Design review of a minibinder against a UspA domain protein

The target is a UspA domain-containing protein from an unclassified member of the Desulfobulbaceae, and the sequence used may be just one domain of it.

Target sequence: MKTLPKIATILYASDLGEYTRPVFRQAIAHARAHNAKIIMLHVVEPLSETAKAIISAYMPEMKLDTMQDGGMKDVLDHMKERLKKFYKDECEEHEKGFIPVHDLAVIAGRPSEEILTAADHYKVDMIIMGQSAKKIMGSKVMGSSARRVSRMAKVPVLIVPNM

The site is a largely helical surface, rich in methionine and other nonpolar residues and edged with charged ones. The starting binder was a helical protein of 79 residues.

Starting sequence: MSKRQKFLKRFKKELKKLYRETSYLEELFGDAYEEFLEEVDGIDEVEDLVEAIEEFAEEQGVSPYEFFLALEIALEALA

Co-folded model of the target and the binder:
């Protein structure tokens, strides 16, 4: 096989945080350069073990184990509307260009696992995501999702700095 | 002050901070969240806070789990 790899589908994983816009703009630039389509994904994490521990310690009267599926669906629906609004706002700001978003998904789970699963499901050629850095002792540290996706992905991963 | 009383004080402050400093909770709960904050401000016991959270969540059509998930998401928006 002598052909170069083609980039036809790009998975853009959004954290819908402070630095979402620069990462999405990189995804747009690469999609246009490759004449590729974008799949927009946001993963909603479950409540952290730390939060559960705090609630259990100080609010033992609160019963967190009684979840209804419809309630999680409501959170996912609200997050999907936020992602759609973000996409629409970017479309209005980029009047001279087509933004090639083909599909938009919000799913629950661990970000690194769901990103990798979505990349396989959509048969993407590339993943674009943010660094998701946290400051630890004054230094920026790459977020665990970005590190794990970079290590485990079967396609190129572009990590966009939070600047 | 007991550990639970210190927690209550901090929790009330964080609820107000999250509402003021990120749009997520306003987008999700609208004006109802501000009304909830006013109710919580008058609460002096953790058991009453638990009841207020449970009532607010029911009014919004979510579970208490989803309420705390929304707070954690809002907290990450500030990070």
């Amino acid at each position: 096989m002598k052909t170069l790899p083609k980039i036809a589908t790009i998975l853009y994983a959004s954290d819908l945080g402070e630095y979402t816009r620069p990462v999405f703009r990189q995804a747009i630039a690469h999609a246009r350069a490759h004449n590729a389509k974008i799949i927009m994904l946001h993963v909603v994490e479950p409540l952290s073990e730390t939060a559960k521990a705090i609630i259990s310690a100080y609010m033992p009267e609160m019963k967190l184990d009684t979840m209804q599926d419809g309630g999680m669906k409501d959170v996912l629906d609200h997050m999907k509307e936020r992602l759609k609004k973000f996409y629409k706002d970017e479309c209005e700001e980029h009047e001279k260009g087509f933004i090639p978003v083909h599909d938009l998904a919000v799913i629950a789970g661990r970000p690194s696992e769901e990103i990798l699963t979505a990349a396989d499901h959509y048969k993407v050629d590339m993943i674009i995501m943010g660094q998701s850095a946290k400051k630890i002792m004054g230094s920026k540290v790459m977020g665990s999702s970005a590190r794990r996706v970079s290590r485990m992905a079967k396609v190129p991963v572009l990590i966009v700095p939070n600047m | 002050m007991s550990k639970r009383q210190k927690f209550l004080k901090r929790f009330k402050k964080e609820l107000k901070k999250l509402y003021r400093e990120t749009s997520y909770l306003e987008e999700l709960f609208g004006d109802a969240y501000e009304e909830f904050l006013e109710e919580v401000d008058g609460i002096d016991e953790v058991e009453d806070l638990v009841e207020a959270i449970e009532e607010f969540a029911e009014e919004q059509g979510v579970s208490p789990y989803e309420f705390f998930l929304a707070l954690e998401i809002a907290l990450e928006a500030l990070a």

All structures and outcomes here were computed, with effects judged by comparing predicted interfaces, and nothing was measured.

At the start, binder Phe7, Phe11, Leu49, Val50, Ile53 and Phe68 gathered around target Met59, with Phe68 also reaching target Leu47, Ile55 and Met62. Binder Arg4 formed a salt bridge with target Glu61 and a hydrogen bond to the backbone of target Tyr58. Each variant was made from the best design so far, called the working design, and compared with it. All substitutions were in the binder.

Leu28Ile, in helix 2, was predicted to stabilize the complex. The leucine had only grazed target His78, and the isoleucine made no consistent contact with the target, so the contacts did not explain the gain. This variant became the working design.

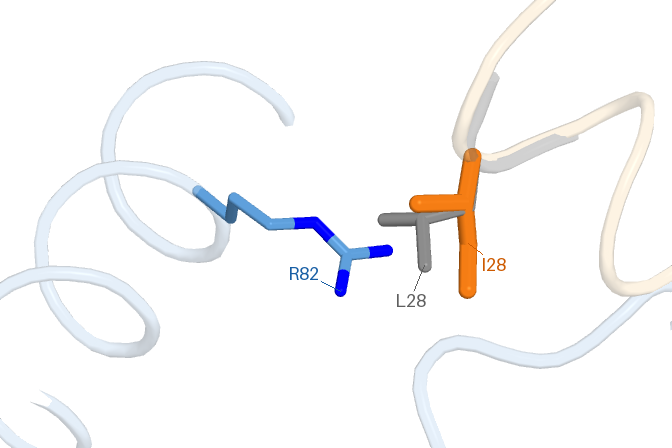
Leu28Ile and target Arg82, with the old binder laid onto the new pose, the old side chain in gray, the new one in orange and the target in blue. The close-ups each come from a single predicted structure, whose polar contacts are dashed; the description keeps to bonds found in a majority of the models.

Tyr65Leu, in helix 5, scored far below the working design. The tyrosine had lain against target Leu47 and Met67 and hydrogen-bonded to the Leu47 backbone. Leucine is smaller and has no hydroxyl for that bond, which may have mattered in this sequence, but the variant could not be placed reliably on the target. Tyrosine stayed.

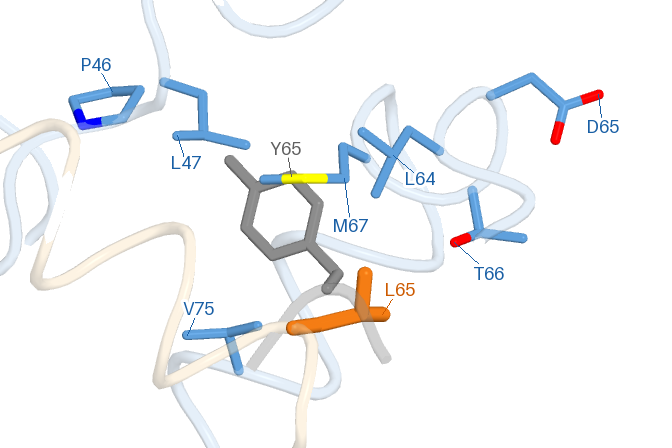
Tyr65Leu with target Pro46, Leu47, Leu64, Asp65, Thr66, Met67 and Val75.

Glu47Asp, in helix 4, left predicted binding essentially unchanged. Both side chains put a negative charge near target Glu61, so shortening the residue presumably did little to ease any repulsion. Binder Phe11 lost contact with target Met59, and binder Val50 with target Glu61, at no evident cost. The substitution was not kept.

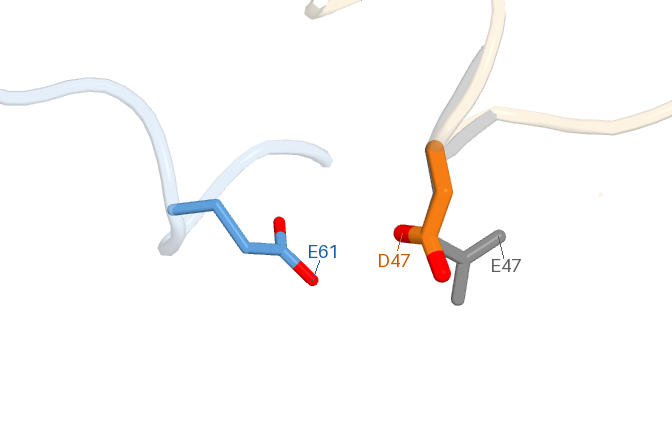
Glu47Asp and target Glu61, with the old binder laid onto the new pose.

Glu72Ser, in helix 5, scored about level with the working design. The glutamate had rested on target Leu47 and Ser48, hydrogen-bonding to both the backbone and side chain of Ser48, whereas the short serine just brushed Leu47. Exposed hydrogen bonds compete with water and often yield little net benefit, which may be why these could be spared. Glutamate remained.

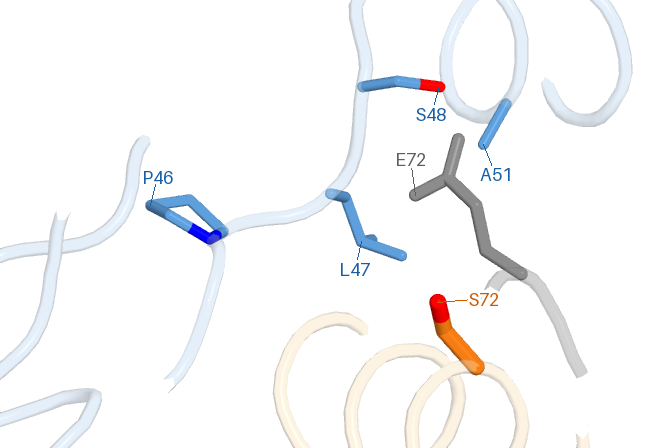
Glu72Ser with target Pro46, Leu47, Ser48 and Ala51.

Phe11Tyr, Val46Ile and Glu66Leu, made together, were predicted to destabilize the complex severely. Binder Phe11 had contacted target Met59, binder Val46 had lightly touched target Tyr58 and Met59, and binder Glu66 had lain against target Val75. The variant had no dependable binding position. An added hydroxyl and methyl group could have crowded the surroundings of Met59, but no single substitution could be blamed, and all were dropped.

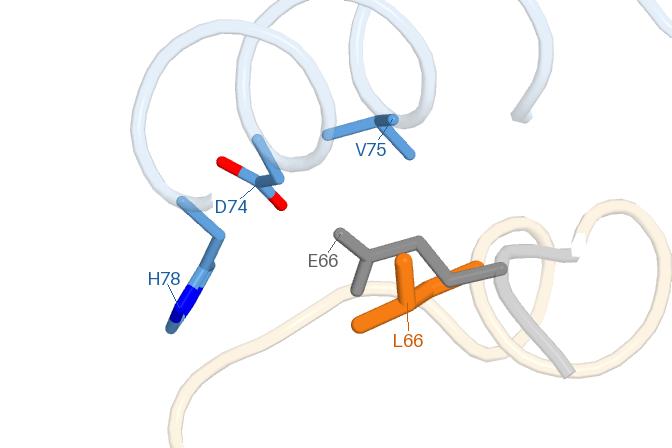
Glu66Leu with target Asp74, Val75 and His78.

Ile53Met, in helix 4, was expected to hurt binding. The isoleucine had packed against target Met59 and Met62, while the methionine variant's placement was uncertain. A compact, branched side chain may have supported these flexible target residues better than another long, flexible one. Isoleucine was retained.

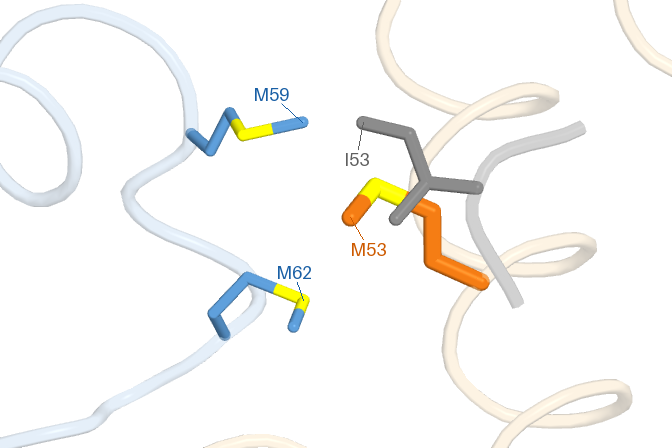
Ile53Met with target Met59 and Met62.

Glu72Asp made no appreciable difference to predicted binding. Aspartate kept the charge but gave up the contacts with target Leu47 and Ser48. Elsewhere, binder Val46 settled against target Met59 and binder Tyr65 against target Met72, perhaps compensating. As with serine, the hydrogen bonds to Ser48 looked dispensable. The working design stood.

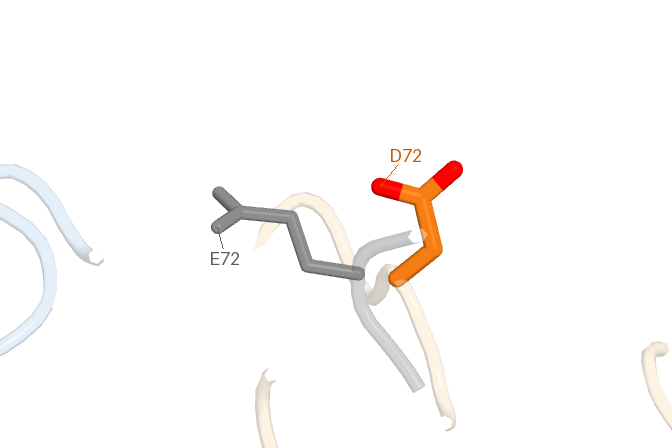
Glu72Asp, with the old binder laid onto the new pose and no target residue close enough to draw.

Ile73Glu, in helix 5, was predicted to strengthen binding. Neither residue made lasting contact with the target, but on the same helix Tyr65 gained packing against target Met72 and Glu66 a hydrogen bond to target His78. Replacing a nonpolar side chain with a charged one may have adjusted how this helix sat. The substitution was carried forward.

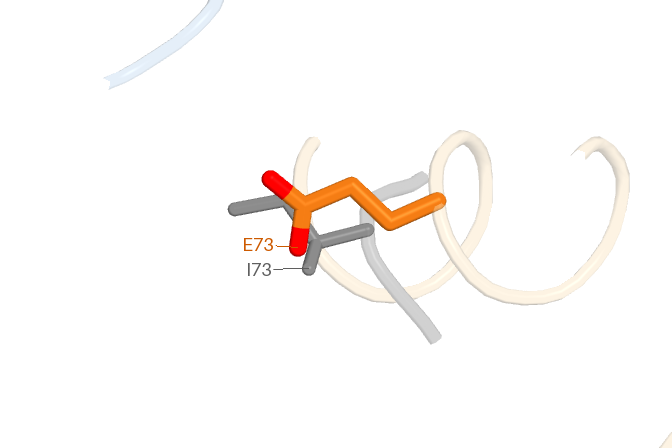
Ile73Glu, with no target residue close enough to draw.

With Val46Phe, in helix 4, the design was expected to be a much weaker binder. The valine had by then been packing against target Met59, and no trustworthy arrangement of the complex emerged with phenylalanine. The ring was probably too large for the space, a reading consistent with the earlier variant that included Val46Ile. Valine stayed.

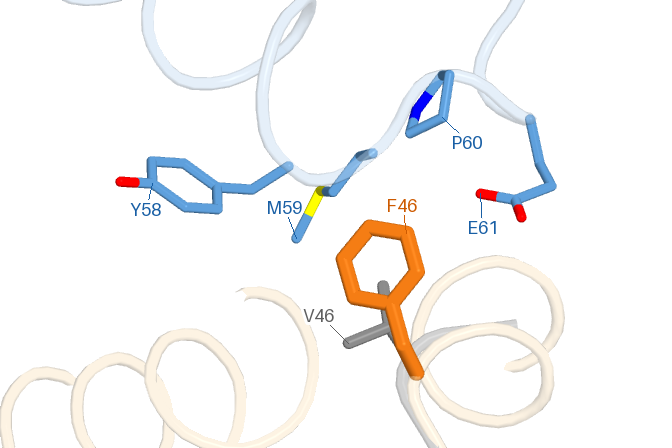
Val46Phe with target Tyr58, Met59, Pro60 and Glu61, the variant laid onto the earlier design's pose.

The combination of Val50Thr, Glu55Lys and Tyr65Leu scored above the working design. Binder Thr50, similar to valine in shape but more polar, kept the contacts with target Glu61 and Met62 and lost the one with Met59. Binder Phe11 and Ile53 also came away from that methionine. Position 55 had no regular target contact as either glutamate or lysine. Binder Leu65 lacked the tyrosine's hydrogen bond but retained packing on target Leu47, Met67, Met72 and Val75 and added Gly71, while binder Glu66 gained target Met79.

Tyr65Leu alone had been strongly unfavorable in the prediction, so its effect apparently depended on the surrounding sequence, which now included Glu73 and the two accompanying substitutions. None of the three could be credited individually, and all entered the working design.

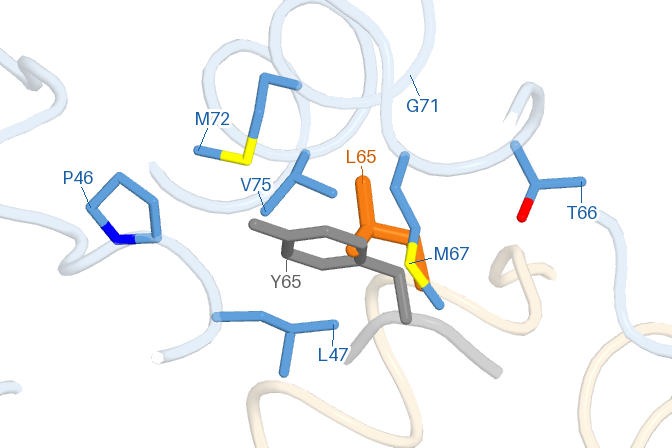
Tyr65Leu with target Pro46, Leu47, Thr66, Met67, Gly71, Met72 and Val75.

Together, Lys3Phe, Thr50Trp and Phe68Thr were predicted to weaken binding greatly. Binder Lys3 had only skimmed target Tyr58, binder Thr50 had lain against target Glu61 and Met62, and binder Phe68 had spanned target Leu47, Ile55, Met59 and Met62. The variant's position on the target was unresolved. Losing the central ring could have left a cavity, and tryptophan could have crowded its neighbors, but these effects were not separated. None was kept.

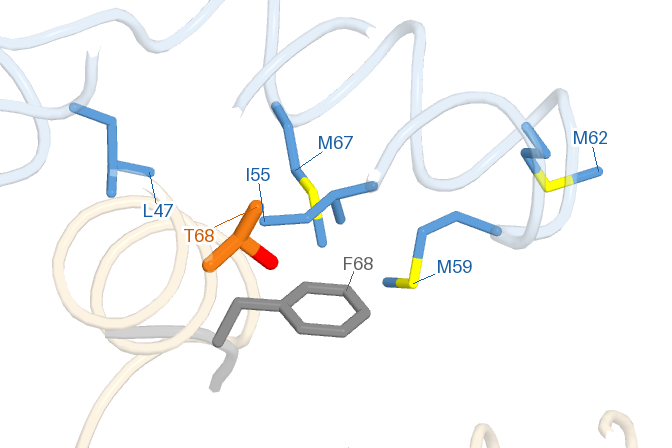
Phe68Thr with target Leu47, Ile55, Met59, Met62 and Met67.

Leu71Asn, in helix 5, was expected to help binding considerably. Neither side chain held a contact with the target, yet the interface changed elsewhere. Binder Glu27 left the like-charged target Glu18 and formed a salt bridge with target Arg82, binder Ile28 packed against that arginine, and binder Arg4 regained its hydrogen bond to the backbone of target Tyr58. Binder Ile53 and Pro64 lost contact with target Met62. Altered packing within the binder may have allowed helix 2 to exchange a repulsion for an attraction. This became the working design.

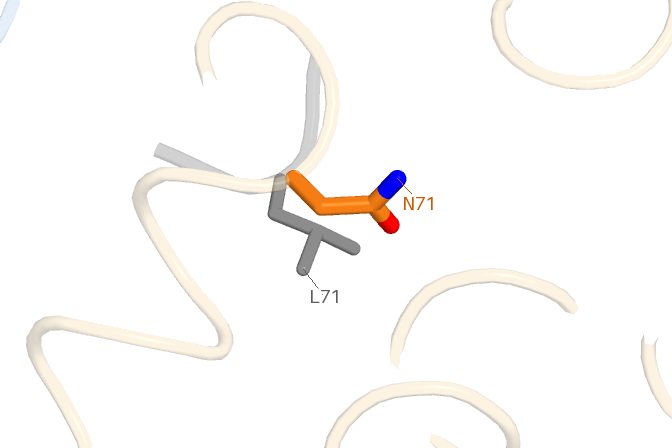
Leu71Asn, with no target residue close enough to draw.

Glu66Met, in helix 5, neither raised nor lowered predicted binding noticeably. Methionine covered target Val75, His78 and Met79 as glutamate had, without the hydrogen bond to His78, and binder Pro64 returned to target Met62. The long side chain common to both seemed to matter more than the charge. Glutamate was left in place.

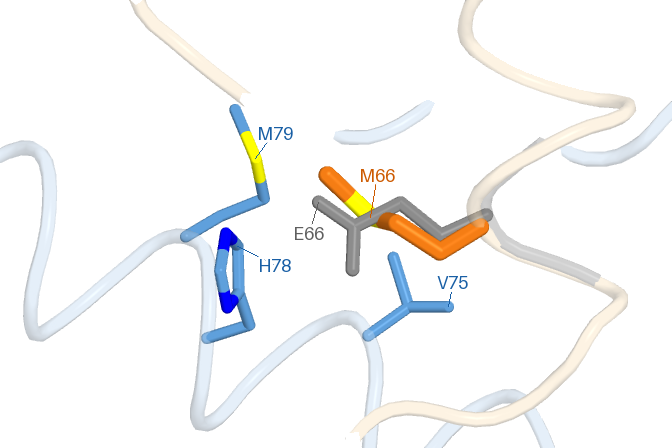
Glu66Met with target Val75, His78 and Met79.

Ser23Tyr, in helix 2, scored much the same as the working design. The serine's backbone had hydrogen-bonded to target Glu18, while the tyrosine made no persistent target contact. That peripheral bond probably contributed little, and the substitution was not adopted.

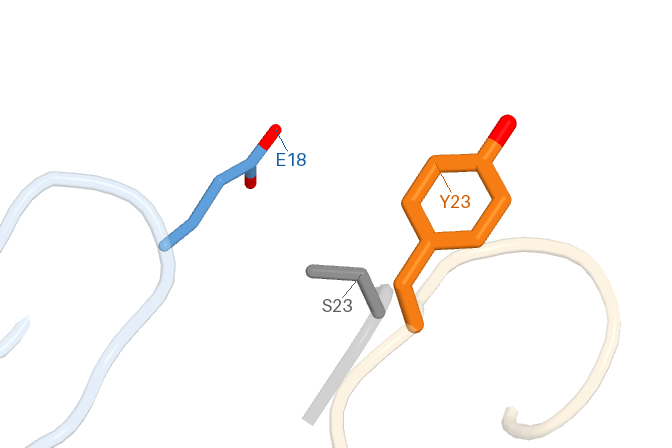
Ser23Tyr with target Glu18.

A variant combining Ser23Arg, Val62Tyr and Leu65Gln scored well below the working design, by a large margin. The binder shifted on the target. Its Arg23 lacked the bond to target Glu18, its loop residue 62 moved from target His78 to Arg82, and its Gln65 kept only target Leu47 out of the broad patch that leucine had covered. Binder Leu69 gained target Glu45, but binder Glu27 and Ile28 lost target Arg82, and binder Glu66 lost target Val75. A polar amide on a mostly nonpolar patch was a plausible cause, as was tyrosine intruding at Arg82, though neither was tested alone. All three were discarded.

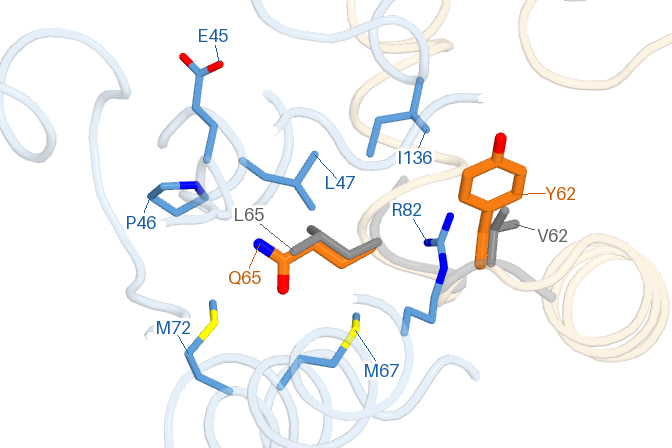
Leu65Gln and Val62Tyr with target Glu45, Pro46, Leu47, Met67, Met72, Arg82 and Ile136, the old binder laid onto the new pose.

Glu76Ile, in helix 5, had no clear effect on predicted binding. The glutamate had hydrogen-bonded to target Ser48 and rested on target Thr50. Isoleucine made only glancing contact with these and target Ile54, and binder Leu75 lost target Ala51. Again, a bond to Ser48 appeared optional. Glutamate stayed.

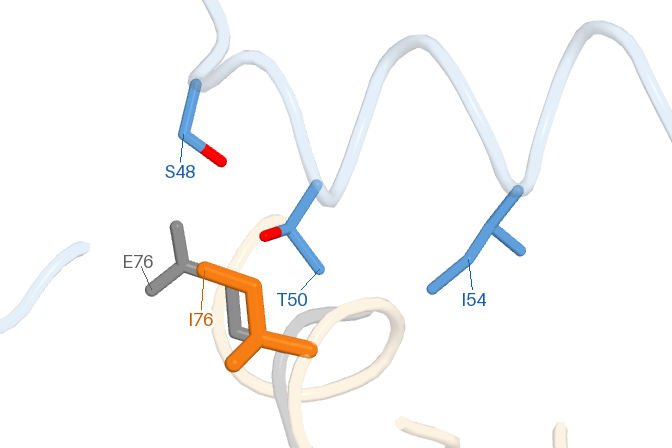
Glu76Ile with target Ser48, Thr50 and Ile54.

Glu47Tyr was expected to bind about as well as the working design. Tyrosine kept the packing against target Glu61 and removed the like-charge pairing, suggesting that any repulsion there had been mild. It was not carried forward.

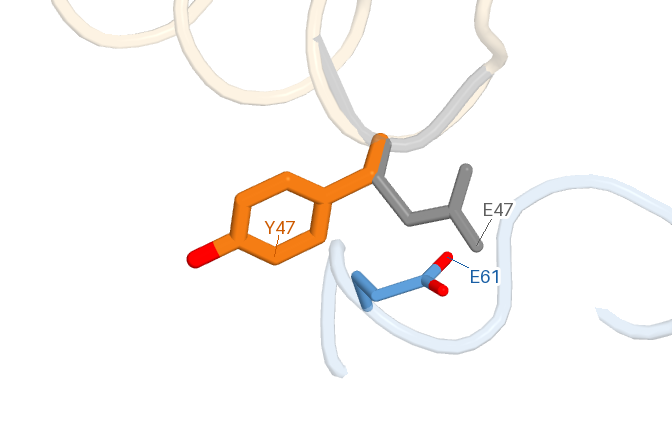
Glu47Tyr with target Glu61.

The best design overall was the one obtained with Leu71Asn, carrying Leu28Ile, Val50Thr, Glu55Lys, Tyr65Leu, Leu71Asn and Ile73Glu. It scored far above the starting design, and its interface was predicted with confidence.

Final sequence: MSKRQKFLKRFKKELKKLYRETSYLEEIFGDAYEEFLEEVDGIDEVEDLTEAIEKFAEEQGVSPLEFFLANEEALEALA

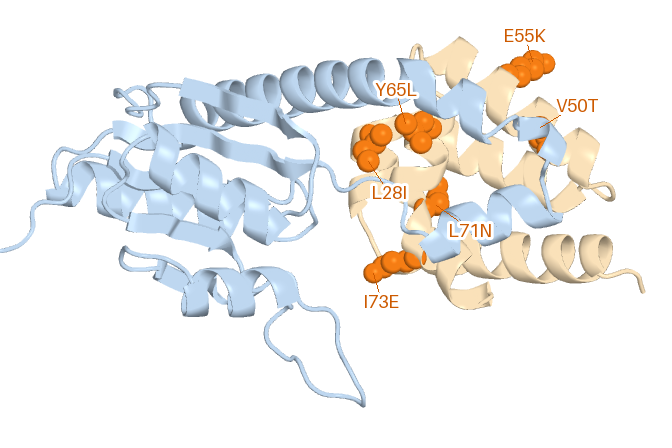
The whole final complex, with the target in pale blue, the binder in pale orange and side chains that differ from the start as orange spheres.

For this target, the predictions favor a closely fitted nonpolar center. Binder Phe7, Val46, Leu49 and Phe68 surround target Met59, and the modelled preference is for a small side chain at binder position 46, isoleucine over methionine at 53 and, less certainly, a ring at 68. Binder position 65 appears to need a hydrophobic residue against target Leu47, Met67, Met72 and Val75, with leucine favored only in the later sequence. At position 66, a long side chain, charged or not, can cover target Val75, His78 and Met79.

Around that center, the best prediction pairs binder Arg4 with target Glu61 and binder Glu27 with target Arg82. It also favors polar residues at binder positions 71 and 73, which seem to act indirectly. Binder positions 23, 47, 72 and 76 tolerated the single substitutions tried and offered no predicted gain. The predictions argue against extra bulk beside target Met59 and, on the weaker evidence of combined substitutions, against small or polar replacements for binder Phe68 and polar ones for binder Leu65.